Editing a minibinder against an archaeal NifU domain protein

The target is a NifU N-terminal domain-containing protein from unclassified Candidatus Bathyarchaeota, part of a family associated with iron-sulfur cluster assembly. The binding site combines helices, strands and loops, including both ends of the chain shown, which may be one domain of the protein.

Target sequence: MYNERVLEHYHNPKNVGEIKNADGVGIYMSGSCGDITKFWIKVDQEKIIDAKYMTQGCAASIACGSALTELIKNKTIDEALKLTKNDLLTVLEGLPEPKVHCSMLADDALKDAIRDYLTRNNLPVPKELVKKHEELMPQIRELEKKGYLLI

Starting minibinder, 94 residues: SKRLLRRVKRAVKEFAREENVKVSILKGGKYVTAPSAFRRLKRFLKRKFGDRVVFAVSPYDPEVAEPDPGEEIPEELASPDNIIVHVIDALDNQ

This is the structural model for those sequences.
Amino acid sequence: MYNERVLEHYHNPKNVGEIKNADGVGIYMSGSCGDITKFWIKVDQEKIIDAKYMTQGCAASIACGSALTELIKNKTIDEALKLTKNDLLTVLEGLPEPKVHCSMLADDALKDAIRDYLTRNNLPVPKELVKKHEELMPQIRELEKKGYLLI
Amino acid sequence: SKRLLRRVKRAVKEFAREENVKVSILKGGKYVTAPSAFRRLKRFLKRKFGDRVVFAVSPYDPEVAEPDPGEEIPEELASPDNIIVHVIDALDNQ
Repeated sequence: MYNERVLEHYHNPKNVGEIKNADGVGIYMSGSCGDITKFWIKVDQEKIIDAKYMTQGCAASIACGSALTELIKNKTIDEALKLTKNDLLTVLEGLPEPKVHCSMLADDALKDAIRDYLTRNNLPVPKELVKKHEELMPQIRELEKKGYLLI
Repeated sequence: SKRLLRRVKRAVKEFAREENVKVSILKGGKYVTAPSAFRRLKRFLKRKFGDRVVFAVSPYDPEVAEPDPGEEIPEELASPDNIIVHVIDALDNQ
């Protein structure tokens, strides 16, 4: 089912954890499967110099976070905003069709971290990122209240 | 590092014994246990190892669950209702 590229990232994931004093912190939950990813970025001179993630999700979600954190290091905020799920799927050499949404989850969590960074720095924030965050947070708070948020 | 992961494995066995919790040991610093046990396991390991350990979790999946040599996964743990916990050395995580 999973190819060698995905299994390597699953068994030896890169950048798992959080960043103390991060410049941006994001979270996203898949509406279809309930997988959750949190994302931390450290920014210097408009570039992402460090990134870490935590995930509560299938092997593909762990692998996507590992690959995405590597892919965005030393990219500018603008370059990271332009990344797509297809860029991540290319690095992983594909995912099984039922797991393709995991690349969207990782990308959305990263963009939520960028939303947080831009907000903290009084920089223009794409309206769609603000809207996604506001729509998501009631669902996240519900999961926390029920004790289902393990990360 | 292999030394940290050995210490973590010993600590997980201690936790399982003291808390009367079922834990199976997988290769590479991974463990199978119930979601209800994870919060206590995480707290226990954070107390012992601080920021050196970080965690990822996924539902149990037999396709990726590889027992450590001499270990097995009991039937009651081999279920998608349980989780695989990755315990990762933060210094090897880069």

Every structure and every effect on binding described here is predicted by computation, not measured.

At the start, the binder's third strand lies against the target, with V54 on target V16 and G17, V57 making backbone hydrogen bonds to target T55 and G57, and S58 and P59 on target C58 and G57. From the binder's fourth strand, H86 meets target Y10 and P13, and I88 meets target V16. Each variant is compared with the parent, the best design so far.

The first variant combines V54S, F55L and I88L, and comes out behind in the prediction. Serine 54 adds a hydrogen bond to the backbone of target V16 but gives up valine's contact with target G17. Leucine 88 reaches target P13 as well as V16, while position 55 stays peripheral. A polar side chain may cover this patch less well than valine, though the edits cannot be judged separately.

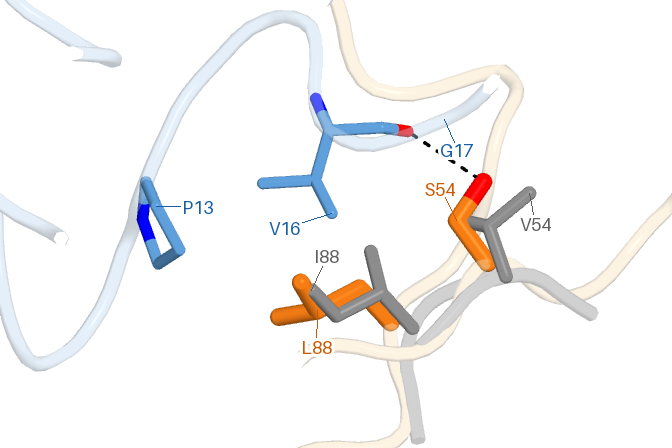
V54S and I88L near target P13, V16 and G17, with old side chains in gray, new ones in orange and target residues in blue. The close-ups each come from a single predicted structure, whose polar contacts are dashed; only those that persist from model to model count as bonds in the text.

K42A, V57I and I88W together are inferior by the score. Isoleucine 57 keeps the backbone pairing and extends to target L150 and I151, and tryptophan 88 adds target P13. In the second helix, alanine 42 loses a faint contact with target L150, and elsewhere binder N93 loses a hydrogen bond to the backbone of target N15. More hydrophobic contact evidently does not guarantee a better design.

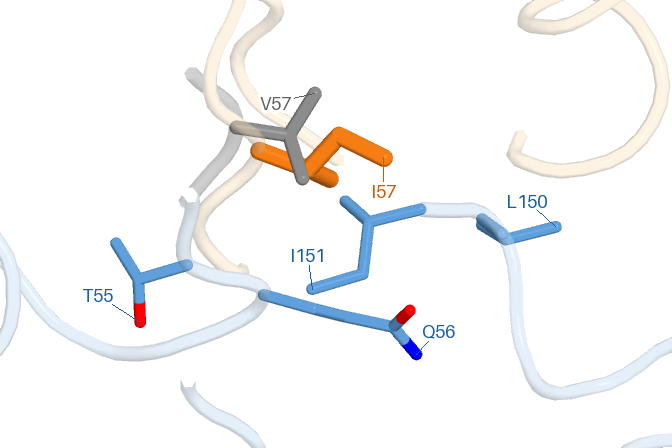
V57I with target T55, Q56, L150 and I151.

The loop edits D51N and Q94N are predicted to improve binding. Position 51 exchanges a salt bridge with target K20 for a glancing contact, position 94 brushes target K14 before and after, and binder R39 now rests against target L150. These contacts do not readily explain the gain, and neither edit can be credited alone. Both are carried forward in the new parent.

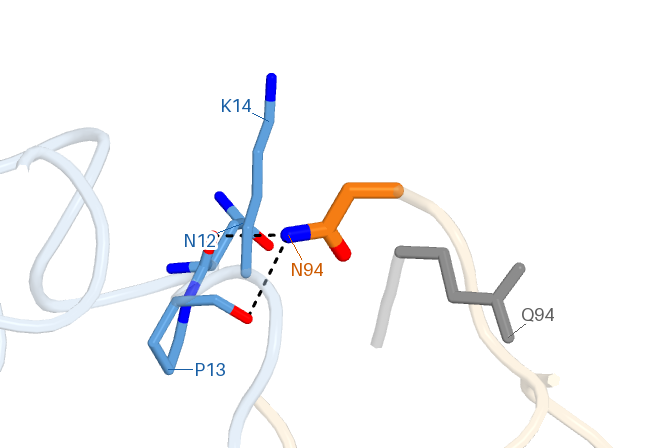
Q94N near target N12, P13 and K14, with the old binder laid onto the new pose.

A variant with D81N, A90K and the reversal N94Q is predicted to impair binding. Loop positions 81 and 90 have no lasting contact with the target in either form, and position 94 still only grazes target K14. Binder R39 gains a hydrogen bond to the backbone of target L149 as binder K42 loses one to target L150. That exchange offers no clear cause.

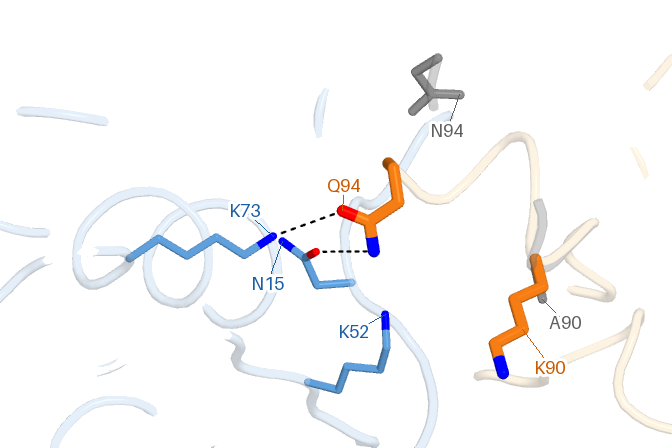
N94Q and A90K with target N15, K52 and K73, the old binder superposed on the new pose.

K30L, alone in the second strand, is predicted to be harmful. The parent's lysine lies against target Y10 and H11 and hydrogen bonds to the histidine, whereas leucine keeps only the tyrosine contact. Some contacts with target L150 also disappear. Lysine probably suits this spot because its long carbon chain can lie along the rings while its tip donates a hydrogen bond.

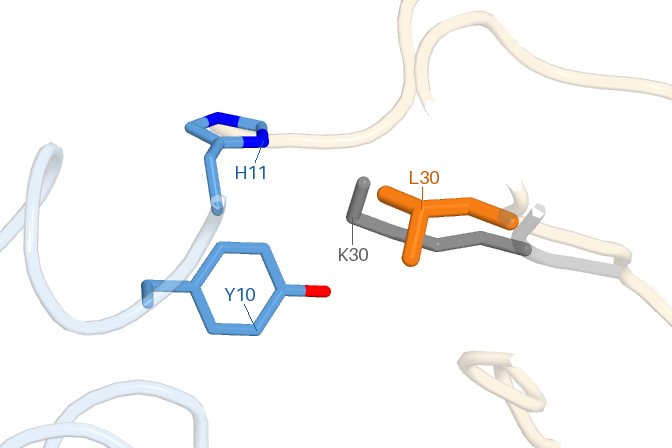
K30L beside target Y10 and H11.

With V54E and V57I, the design comes out behind in the prediction. Glutamate 54 retains target G17 but leaves target V16, a poor partner for a charged group. Isoleucine 57 still contacts target Q56 and L150, but the backbone bonds to target T55 and G57 are gone. Isoleucine kept those bonds in an earlier variant, so their loss is not inevitable with that side chain.

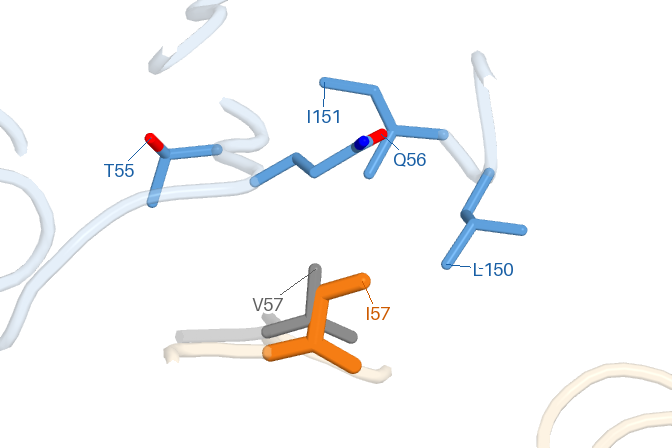
V57I among target T55, Q56, L150 and I151.

The single loop edit D61R is far inferior by the score. Aspartate only skims target Y2, and arginine finds no stable partner. The larger changes are next door, where binder E63 loses its packing and hydrogen bond with target Y2, and binder V64 comes away from target A59. Aspartate may hold this loop in a useful shape, which would let it matter despite so little direct contact.

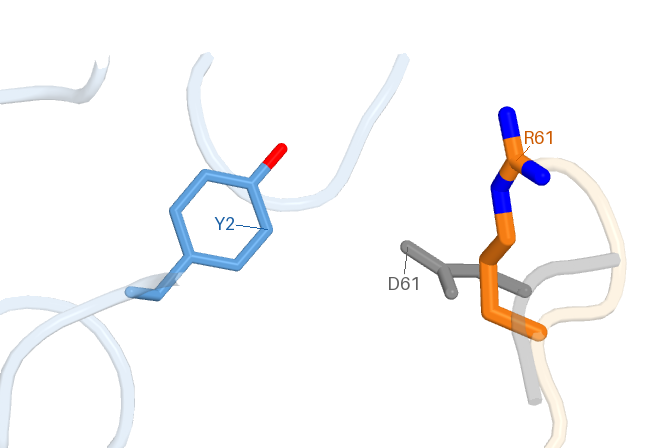
D61R near target Y2.

F55Y paired with E63R is predicted to impair binding. Position 55 remains at the fringe of target V16 and M54. The parent's E63 sits against target M1 and Y2 and bonds to the latter's backbone; arginine loses all of this, and binder V64 again leaves target A59. Disruption of this loop is the likelier cause, although the pair does not isolate it.

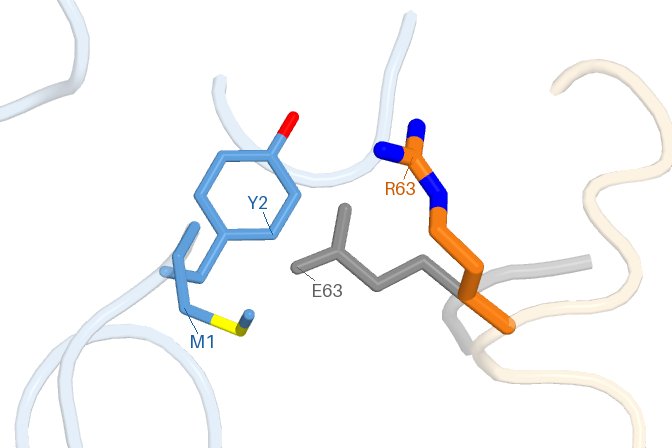
E63R with target M1 and Y2.

P59R, in the third strand, comes out far ahead in the prediction. Proline simply rests on target G57. Arginine preserves that contact, forms a salt bridge with target D35 and adds a backbone-to-backbone hydrogen bond with target G57. The gain plausibly has two sources: a long, positive side chain reaches the aspartate, and replacing proline supplies a backbone NH. This variant becomes the parent.

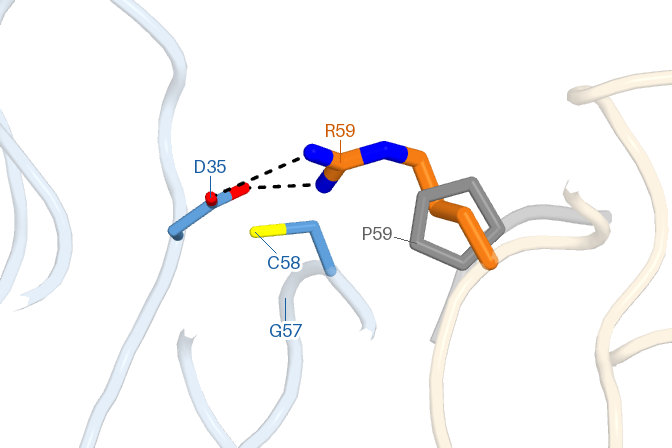
P59R with target D35, G57 and C58.

At the binder's C-terminus, N93D and N94L are jointly predicted to be harmful. Asparagine 93 nestles against target N15 and V16 and hydrogen bonds to the backbone of both. Aspartate keeps a bond to target N15 and gains a salt bridge with target K52, but loses the rest, while leucine 94 drifts out of contact. The new charge pair may be a poor trade for that close fit.

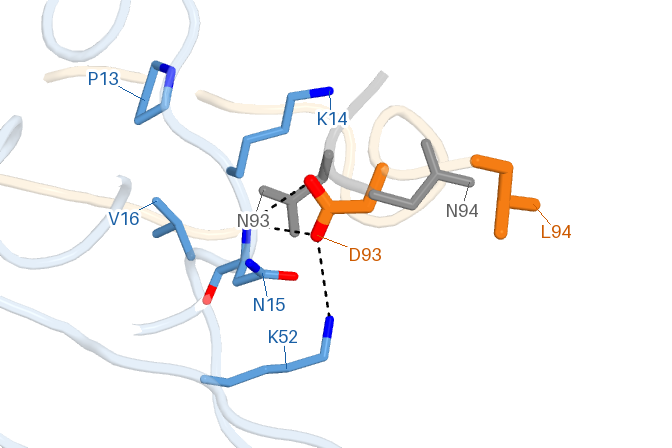
N93D and N94L with target P13, K14, N15, V16 and K52.

The combination of A56Y, V57L and D92F is predicted to impair binding greatly. Tyrosine 56 makes much more contact than alanine, lying on target P13, V16 and I62 and bonding to the backbone of target Y10, and leucine 57 settles on target L150. However, phenylalanine 92 loses the backbone bond to target K14, and binder S58, E63 and V64 separate from target C58, M1 and A59, respectively. The added bulk may displace its neighbors.

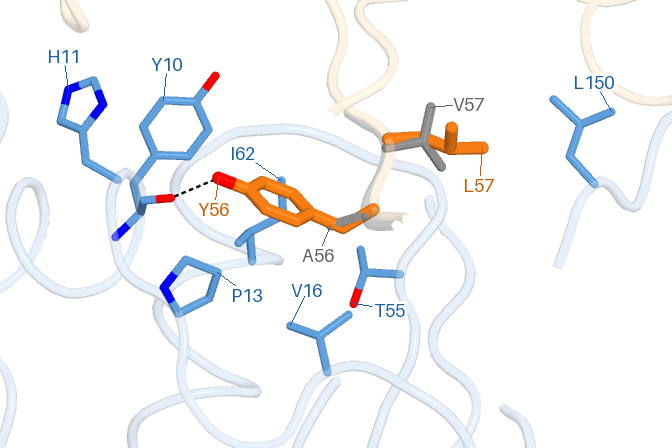
V57L and A56Y among target Y10, P13, V16, I62 and L150.

K30S, S58Y and E63Y leave the design far behind in the prediction. Tyrosine 58 keeps serine's partners, target C58 and I62, and adds target G57 and Y10, with a hydrogen bond to the latter. But serine 30 loses target H11 and hardly reaches target Y10, and tyrosine 63 gives up target M1 and the bond to target Y2. Those losses, or crowding at position 58, could account for the result.

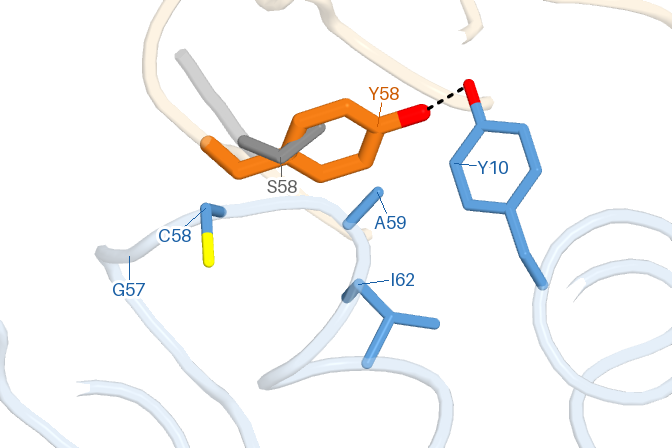
S58Y with target Y10, G57, C58, A59 and I62.

K42Y with R59K is far inferior by the score. Lysine 59 retains both the salt bridge to target D35 and the backbone bond to target G57, but no longer packs against that glycine. Position 42 has no persistent target contact before or after. Arginine's broad, flat end may fit better, yet the contacts hardly explain so large a drop, and the tyrosine could contribute.

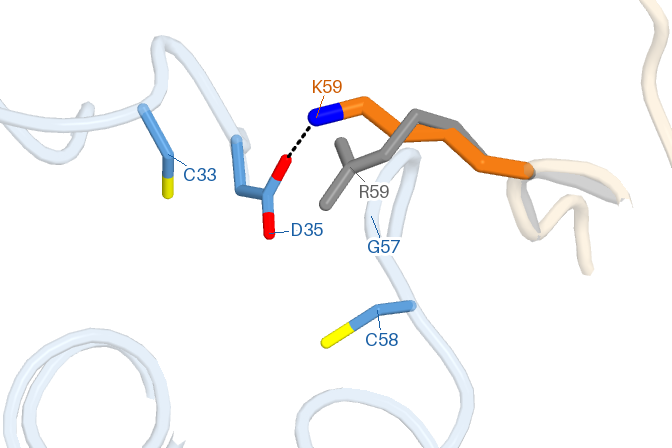
R59K beside target C33, D35, G57 and C58.

K30R, P35A and F38L are together predicted to be harmless, leaving the design about level with the parent, which is retained. Arginine 30 leaves target H11 but lies against target Y10 and hydrogen bonds to it, consistent with a preference here for a long side chain with a polar tip. The smaller residues at 35 and 38 loosen the second helix's contact with target L150, at no evident net cost.

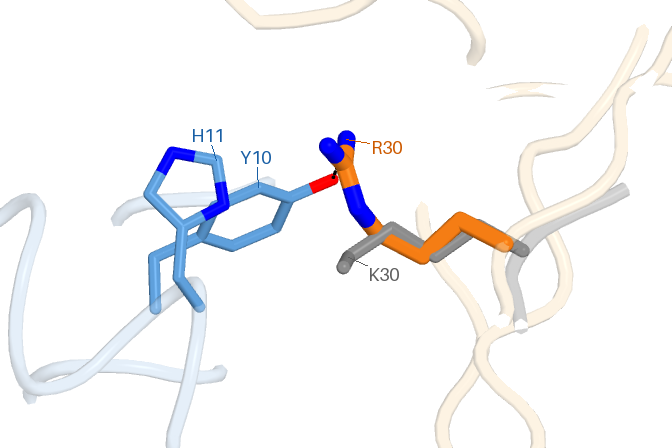
K30R beside target Y10 and H11.

R59D on its own is predicted to impair binding. The backbone bond to target G57 survives, but the packing there is lost, and a negative charge now faces target D35 where the salt bridge was. This suggests that arginine's side chain contributes something beyond the mere removal of proline.

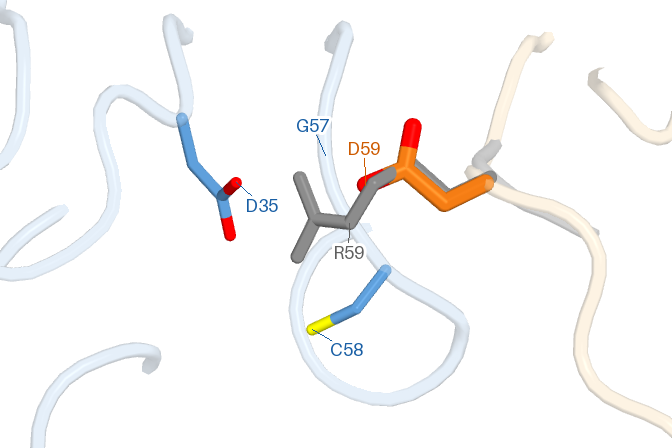
R59D with target D35, G57 and C58.

The variant carrying K42W and I88R comes out far behind in the prediction. Arginine 88 keeps isoleucine's contact with target V16 and adds packing on target P13 and a hydrogen bond to its backbone, while position 42 stays off the target. Binder R59 loses its packing on target G57, and binder D92 its bond to target K14. A charge on a nonpolar patch may be costly, or tryptophan may disturb the binder's own helix.

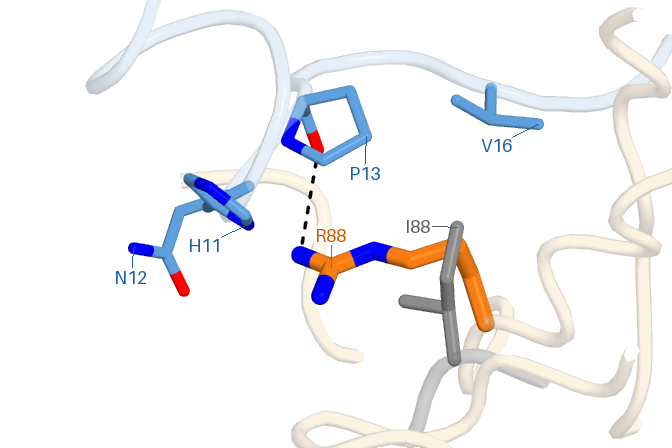
I88R with target H11, N12, P13 and V16.

L5E, K13R and T33I together are superior by the score, and all are kept. Positions 5 and 13 lie in the binder's first helix and position 33 in its second strand, and none has a sustained contact with the target before or after. The interface therefore offers no explanation, though an effect on the binder's own fold or surface is possible.

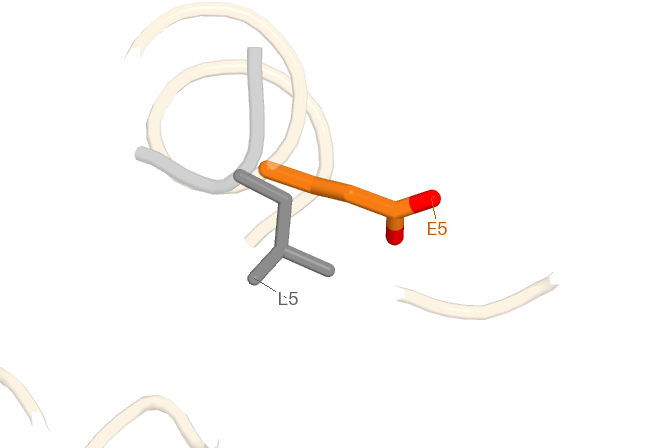
L5E, with no target residue close enough to be drawn.

This last variant is the best overall. It carries L5E, K13R, T33I, D51N, P59R and Q94N, comes out far ahead of the starting design in the prediction, and has a confidently modelled interface.

Final sequence: SKRLERRVKRAVREFAREENVKVSILKGGKYVIAPSAFRRLKRFLKRKFGNRVVFAVSRYDPEVAEPDPGEEIPEELASPDNIIVHVIDALDNN

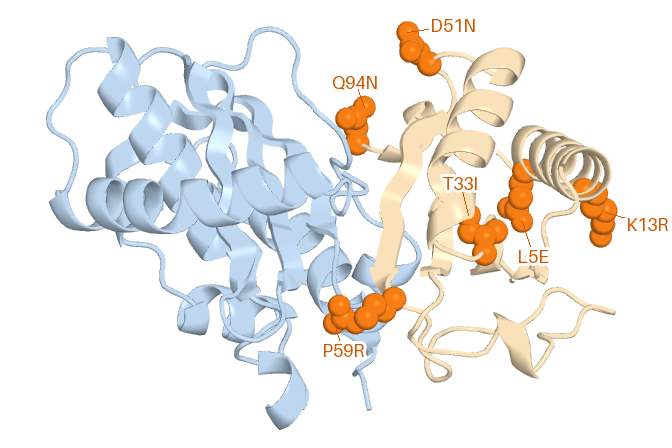
The whole final complex, with the target in pale blue, the binder in pale orange and side chains that differ from the start as orange spheres.

Against this target, the predictions most clearly favor arginine at binder position 59, pairing with target D35 while its backbone bonds to target G57. They also favor a long hydrogen bond donor at position 30, beside target Y10 and H11, and an acidic loop with D61 and E63 near the target's N-terminus. On the weaker evidence of combined edits, they favor compact hydrophobic residues at 54 and 88 around target V16, small residues at 56 and 58, and asparagine at 93 against target N15 and V16. Binder V64 and H86 on target Y10, and binder I83 on target L150, also line the interface, but no variant tests them.

The predictions argue against proline or a negative charge at position 59, arginine in the acidic loop, and side chains at position 30 that are short or lack a polar tip. Bulky residues along the contacting strands also call for caution, since the variants that carry them gain local contacts, lose established ones and are predicted to bind less well.